# Side-chain swaps in a minibinder against a Sigma-70-like protein

The starting design was a largely helical minibinder of 84 residues, and it had no reliably predicted way of sitting on its target, a Sigma-70-like protein from Bacillales. All structures and outcomes here were computed rather than measured, with the effect of each swap inferred from the predicted interface.

Target sequence (possibly one domain of the protein): MEMTTTKRQELQRKADVLKQYEVYGYQVAYYLLENEQLAAQAATQALIELLKDEQFFNQPESCQKQRTKQLCMKQSLLAKMSVSASNPSLSRT

Starting binder: MSEKTKKLLKKLDKAIEKLSKKEGISKEELKNMAIQLYELLMKAFPDESEENILKLILEAFKSPSTELKKEPFDEFLKKLKKGN

The predicted pose of the binder on its target:
């Protein structure tokens, strides 16, 4: 199965853009989760969602940074909600 | 309270009710979770507006099932370059 050179180049371009925000997204997630592995997982999921968002790559950097922050916050909330559903009490709050 | 905030709260109430029916979690538990998440976000990101924080909570309650990837982003990219 062959990926065309154009498709490979476009994927690499999008990946390079997203790598600019990887540390920032991790820091946002870590601040909420206080757990390195959960924060890395939440930030990774946010970047995967951004990779699928074509409009993101047409936005200026200030908008890209804000969108990255918002998705990392969202993924961190989803992680917290999953723990809360398993434990009816939020003992760490 | 702004009219935008009142509108977001009404949407959140609807999302909580829908999620409660779907997942079998009581509305009170979901409302308490929303309050705790709101307080957490307002404390963690004081430069974020109340409206943006409510929008994020609303999005999370409307789409709670996002598979959390346990692999690093680089591993995910390798899979995409190889087959999809």
């Amino acid at each position: 199965m062959e990926m065309t050179t154009t498709k490979r180049q476009e994927l690499q371009r999008k990946a390079d853009v997203l790598k600019q925000y990887e540390v920032y997204g991790y820091q946002v997630a870590y601040y909420l989760l206080e757990n390195e592995q959960l924060a890395a997982q939440a930030a990774t999921q946010a970047l995967i969602e951004l990779l699928k968002d074509e409009q993101f790559f047409n936005q200026p950097e200030s908008c890209q940074k804000q969108r990255t922050k918002q998705l990392c916050m969202k993924q961190s909330l989803l992680a917290k909600m999953s723990v809360s559903a398993s434990n009816p009490s939020l003992s760490r709050t | 309270m702004s009219e935008k905030t009142k509108k977001l709260l009404k949407k959140l109430d609807k999302a909580i009710e829908k999620l409660s029916k779907k997942e079998g979690i009581s509305k009170e538990e979901l409302k308490n979770m929303a309050i705790q998440l709101y307080e957490l976000l307002m404390k963690a990101f004081p430069d974020e507006s109340e409206e943006n924080i409510l929008k994020l909570i609303l999005e999370a309650f409307k789409s709670p099932s996002t598979e959390l990837k346990k692999e690093p982003f680089d591993e995910f990219l390798k899979k995409l370059k190889k087959g999809n």

Each variant was made from the best design so far, called the incumbent, and compared with it.

## A44K

With A44K, the binder likely ranked above the starting design. The uncertain starting pose left no dependable contacts for Ala44, in the binder's second helix. Its replacement, lysine, lay against target Tyr31, made hydrogen bonds with it involving the backbone of each residue, and formed a salt bridge with target Glu34. A long hydrocarbon stem ending in a positive charge plausibly suited this pairing of an aromatic ring and an acid. The swap was carried forward.

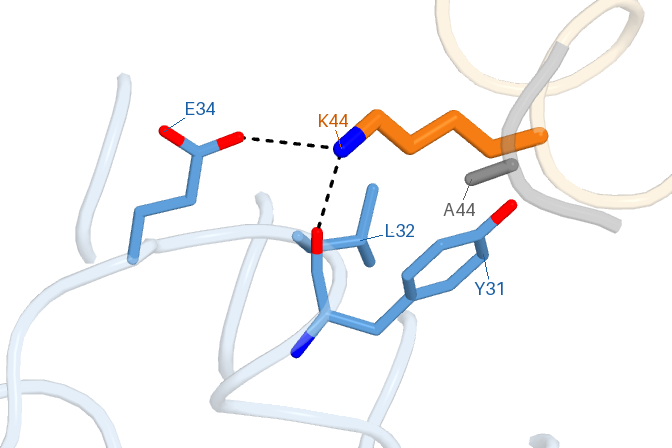
A44K beside target Tyr31, Leu32 and Glu34, with the old side chain in gray, the new one in orange and target residues in blue. The close-ups each come from a single predicted structure, whose polar contacts are dashed; a bond that most other predictions lack is treated as absent in the text.

## L19K

The predicted grip of the L19K variant tightened greatly. Leu19, in the binder's first helix, had made no consistent target contact, and the lysine only grazed target Met81. Elsewhere, binder Leu56, Ala60 and Ser63 settled against target Lys74, Leu77 and Leu78, respectively, while binder Lys69 left target Ile48. The benefit may therefore have come indirectly, through how the binder sat, since the lysine's own contact explained little. This variant became the incumbent.

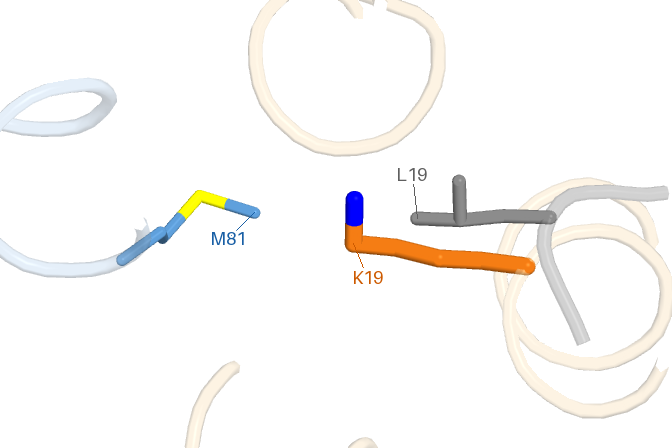
L19K shown with target Met81.

## F73I

Carrying F73I, the binder was expected to attach about as firmly as the incumbent. Phe73, in its fourth helix, had rested against target Leu18, Thr44, Leu47 and Ile48. Isoleucine kept Thr44 and Leu47, exchanging the others for target Glu22 and Ala43. Nearby, binder Phe76 reached target Leu47, while binder Leu80 lost target Leu11. The patch apparently accommodated a smaller hydrophobic side chain by rearranging. Phe73 stayed.

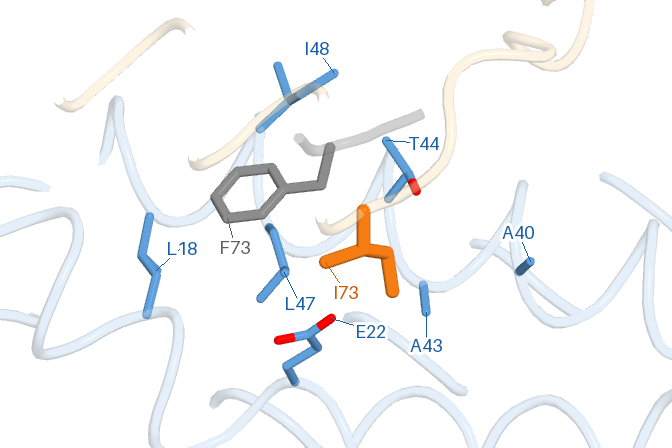
F73I among target residues including Leu18, Glu22, Thr44, Leu47 and Ile48.

## N84Q

With N84Q, the binder likely ranked alongside the incumbent. Neither asparagine nor the longer glutamine held a steady target contact from the binder's terminal loop, so exchanging these similar amides had little to alter. The swap was not kept.

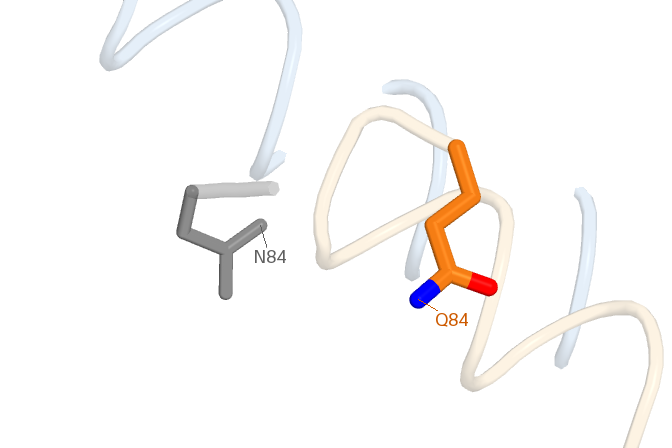
N84Q, with the old binder overlaid on the new pose and no target residue near enough to draw.

## K44E and K69S

The modelled grip of the variant with K44E and K69S loosened sharply. Glutamate at binder position 44 only brushed target Tyr31, giving up lysine's hydrogen bonds and its salt bridge to target Glu34. In a binder loop, Lys69 had skimmed target Gln41 and Gln45, whereas serine met target Thr44 and made a backbone hydrogen bond to Gln45. Binder Glu59 and Ala60 also lost target Lys74 and Leu78, respectively. Placing a negative charge near Glu34 was a plausible cause, although the two swaps were not separated. Both were dropped.

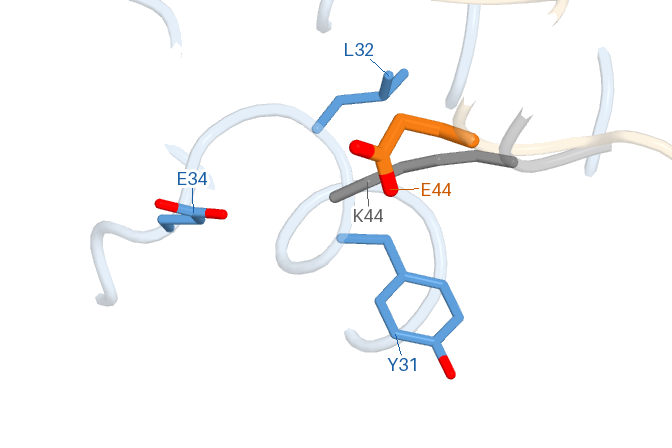
K44E with target Tyr31, Leu32 and Glu34.

## L56I and K81F

Carrying L56I and K81F, the binder was predicted to attach more firmly. In its third helix, Ile56 preserved leucine's packing against target Met73 and Lys74 and added Gln70. In its fourth, Lys81 had hydrogen-bonded to target Gln12; phenylalanine instead lay across target Arg8, Leu11 and Gln12, with a backbone hydrogen bond to Arg8. Even polar residues offer hydrocarbon stems for such packing. Either swap could have supplied the gain, and both entered the incumbent.

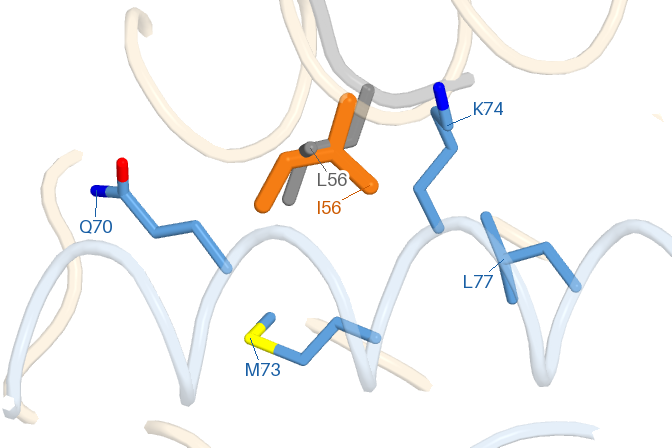
L56I next to target Gln70, Met73, Lys74 and Leu77.

## F45L

With F45L, the binder likely fell below the incumbent. Phe45, in the loop after the binder's second helix, had nestled among target Val28, Tyr31, Leu32, Lys69 and Met73. Leucine no longer reached Val28 or Lys69, and binder Leu40 and Leu41 lost target Leu32 and Met73, respectively. Although some contacts formed elsewhere, the broad aromatic ring seemed to fill this mostly hydrophobic site better. Phe45 was retained.

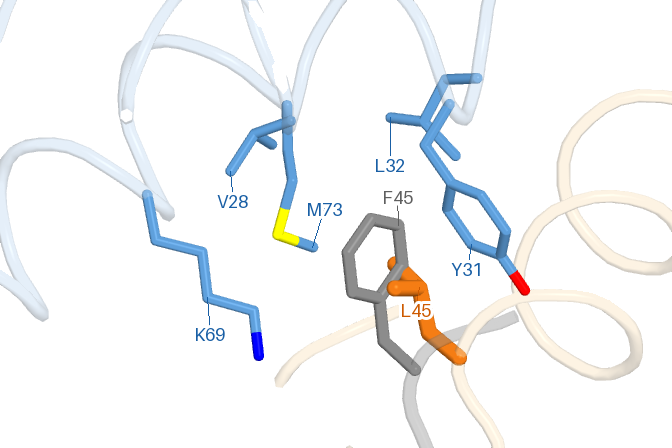
F45L among target Val28, Tyr31, Leu32, Lys69 and Met73.

## I56A

The computed grip of the I56A variant loosened. Binder Ile56 had spanned target Gln70, Met73 and Lys74, but alanine's methyl group reached only Met73. New contacts, including binder Ile57 against target Leu77, evidently did not compensate. Alanine favors helices, so lost packing was a likelier explanation than a disrupted third helix. The incumbent kept Ile56.

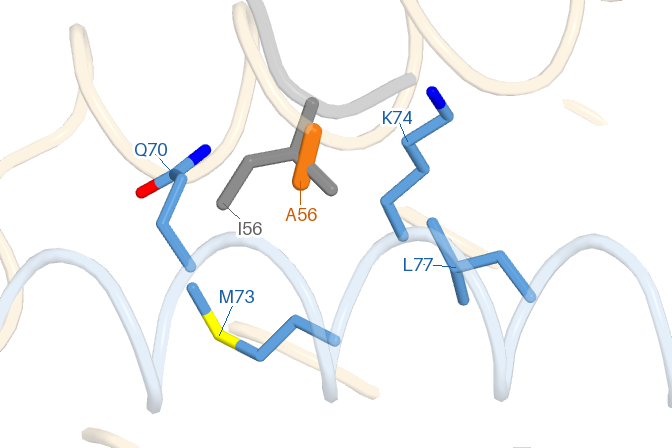
I56A facing target Gln70, Met73, Lys74 and Leu77.

## D74E

Carrying D74E, the binder was expected to hold with roughly equal firmness. Asp74, in its fourth helix, had formed a salt bridge with target Lys19 while lying near the like charge of target Glu22. The longer glutamate kept the bridge without that close approach. Relieving the apparent repulsion brought no clear benefit, and Asp74 remained.

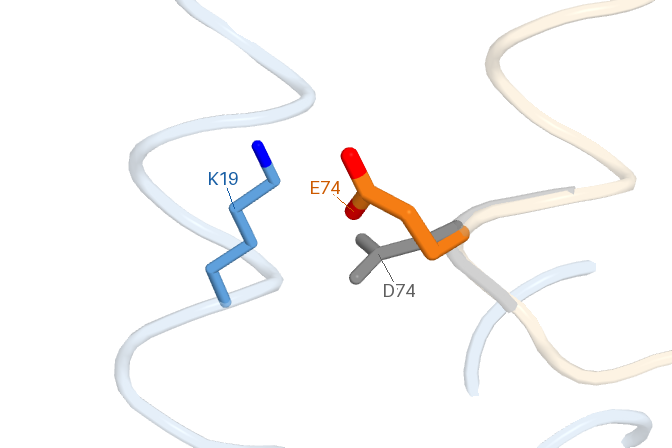
D74E shown with target Lys19.

## N52D and F81K

With N52D and F81K, the binder likely ranked level with the incumbent. Asn52, in its third helix, had scarcely met target Gln70, whereas aspartate hydrogen-bonded to it. Restoring binder Lys81 replaced the ring's contacts at target Arg8, Leu11 and Gln12 with a hydrogen bond to Gln12. Binder Glu48 also gained packing against target Met73. Either these gains offset a loss, or Phe81 had contributed little; the pair could not distinguish these readings. Neither swap was adopted.

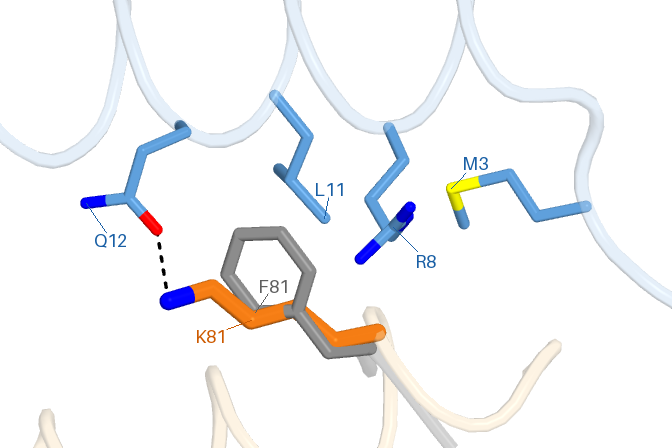
F81K near target Met3, Arg8, Leu11 and Gln12.

## P72S and L77F

The predicted grip of the variant with P72S and L77F was essentially unchanged. Proline and serine at binder loop position 72 both just grazed target Thr44. In the binder's fourth helix, Leu77 had touched target Ala15, and phenylalanine extended to target Leu11 and Gln12 as well. However, binder Phe81 lost its backbone hydrogen bond to target Arg8, so added packing may have been traded against a neighboring interaction. The incumbent stood.

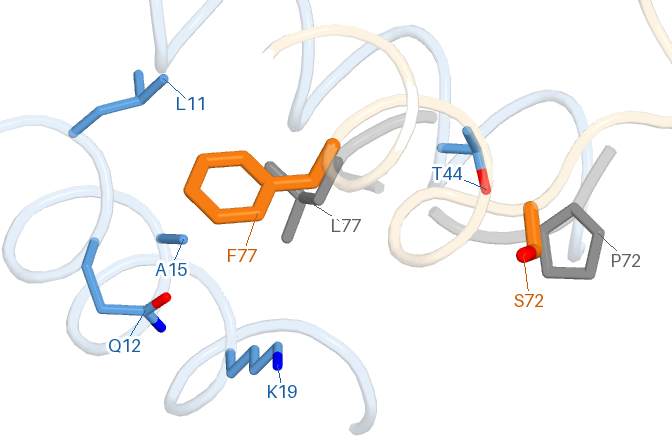
L77F and P72S with target Leu11, Gln12, Ala15, Lys19 and Thr44.

## A60Y

Carrying A60Y, the binder was predicted to attach less firmly. Ala60, in its third helix, had sat against target Leu77 and Leu78. Tyrosine kept both and reached target Met81, but binder Phe61 lost its own contact with that methionine. The large ring may have crowded an already snug surface, gaining contact at its neighbor's expense. Ala60 was kept.

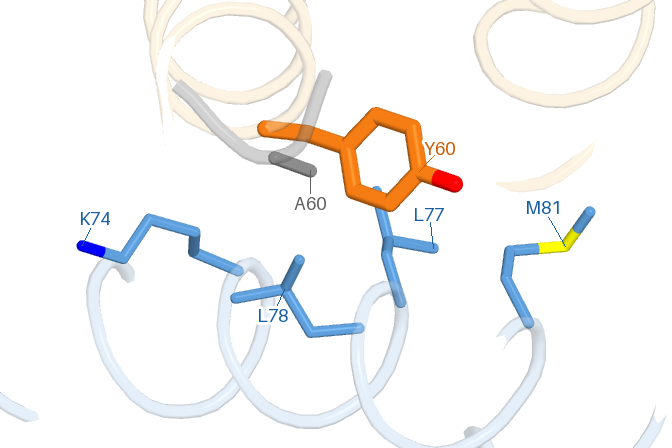
A60Y beside target Lys74, Leu77, Leu78 and Met81.

## D74W

With D74W, the binder likely ranked alongside the incumbent. Tryptophan gave up aspartate's salt bridge to target Lys19, removed the like charge near target Glu22, and found no lasting contact of its own. The bridge from binder Asp47 to target Lys69 also disappeared. Together with D74E, this suggested that binder position 74 mattered little, perhaps because exposed salt bridges compete with water. The swap was set aside.

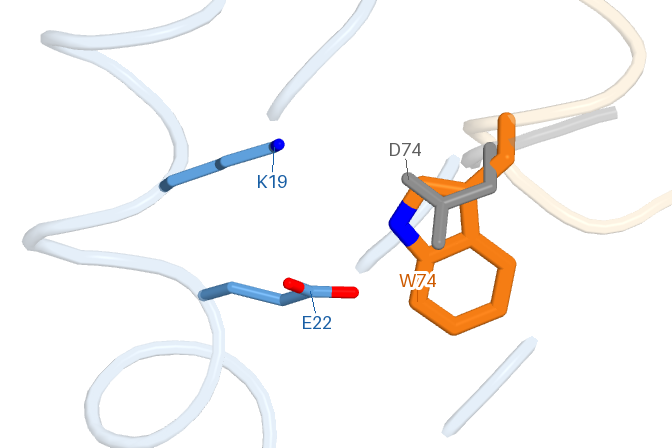
D74W shown with target Lys19 and Glu22.

## K44I

The modelled grip of the K44I variant weakened. Isoleucine lay against target Tyr31 and Leu32 but lacked lysine's hydrogen bonds to Tyr31 and its salt bridge with target Glu34. Among other shifts, binder Phe45 lost Tyr31 too. This single swap suggested that hydrophobic contact could not replace the reach and charged tip of binder Lys44, which stayed.

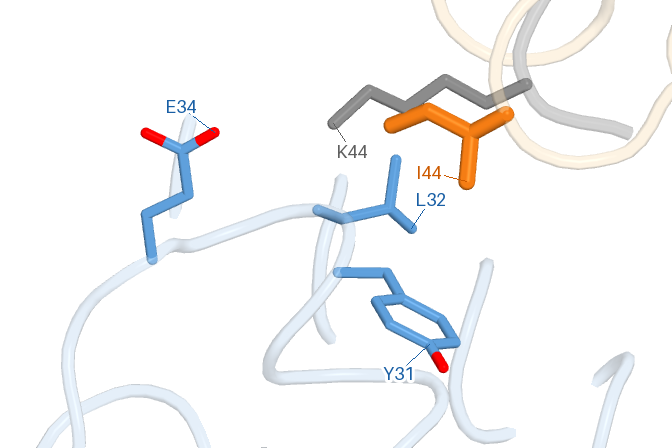
K44I next to target Tyr31, Leu32 and Glu34.

## M33V and F73M

Carrying M33V and F73M, the binder was expected to attach far less firmly. In its second helix, Met33 had leaned on target Met81, while the shorter valine met target Leu90 instead. Methionine at binder position 73 held no steady contact where phenylalanine had engaged target Leu18, Leu47 and Ile48. Binder Leu80 also left target Leu11, and binder Phe81 lost its hydrogen bond to target Arg8.

Flexible methionine may have anchored the fourth helix less well than phenylalanine or isoleucine, but valine, a poorer helix former, could also have been responsible. Neither swap was carried forward.

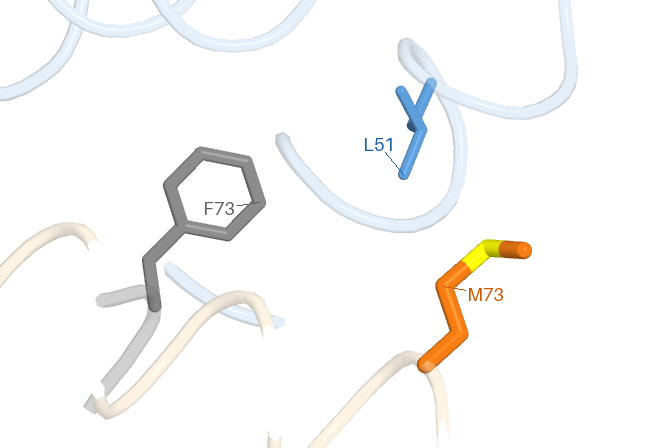
F73M with target Leu51, the old binder overlaid on the new pose.

## S63A

With S63A, the binder likely ranked about even with the incumbent. Serine and alanine at this binder loop position both rested against target Leu78, suggesting that the hydroxyl added little to a nonpolar contact. Ser63 remained.

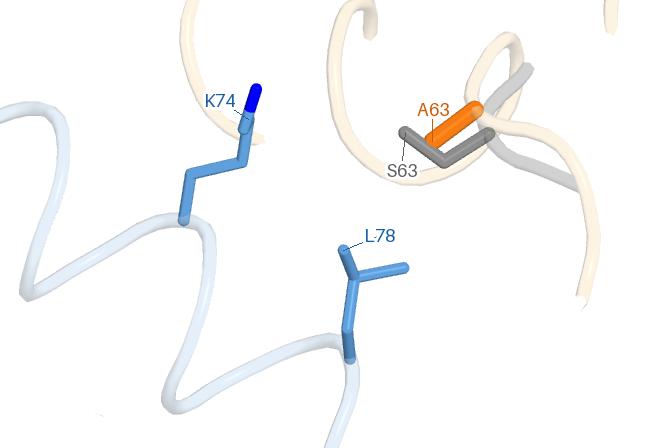
S63A near target Lys74 and Leu78.

## F76V

The computed grip of the F76V variant neither tightened nor loosened appreciably. Phe76, in the binder's fourth helix, had covered target Ile48 and Leu51, whereas valine reached only Ile48. A smaller hydrophobic group apparently sufficed here, but without an improvement the incumbent kept Phe76.

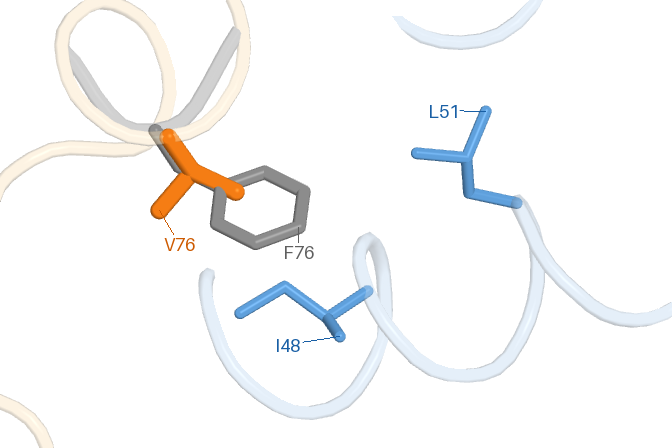
F76V beside target Ile48 and Leu51.

## The final design and what the target wants

The best design carried A44K, L19K, L56I and K81F. It ranked far above the start and had a confidently predicted interface.

Final binder: MSEKTKKLLKKLDKAIEKKSKKEGISKEELKNMAIQLYELLMKKFPDESEENILKIILEAFKSPSTELKKEPFDEFLKKLFKGN

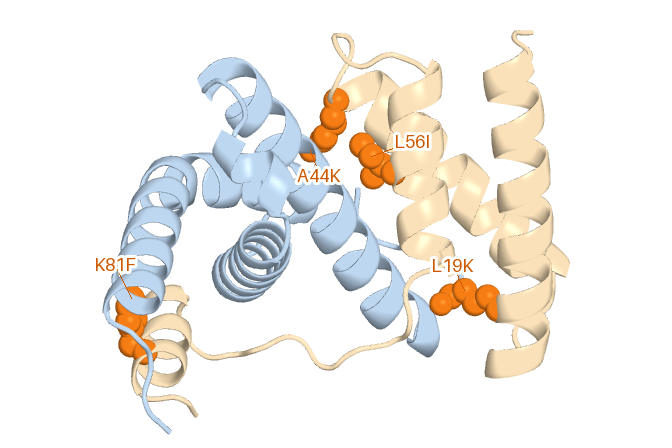
The whole final complex, with the target in pale blue, the binder in pale orange and side chains that differ from the start as orange spheres.

The predictions favored hydrophobic cover over target Leu32, Met73, Leu77 and Met81, supplied in part by binder Met33, Leu37, Leu40 and Leu41. Around that surface, size had to suit the site: the binder fared better with aromatic Phe45 than leucine, with bulky Ile56 than alanine, and with small Ala60 than tyrosine. Beside target Tyr31 and Glu34, the preference was for a long, positive side chain, binder Lys44. Lysine was also strongly favored over leucine at binder position 19, despite little direct contact.

The binder's fourth helix covered another patch, with Phe73 against target Leu18, Leu47 and Ile48, and Phe81 against target Arg8, Leu11 and Gln12. This helix tolerated isoleucine at 73 or valine at 76, and the separate value of Phe81 remained unresolved. Binder positions 63, 74 and 84 were indifferent to the swaps tried.

For the binder, the predictions argued against shrinking positions 45 or 56, putting a large ring at 60, removing the positive charge at 44, and especially against combining K44E with K69S or M33V with F73M.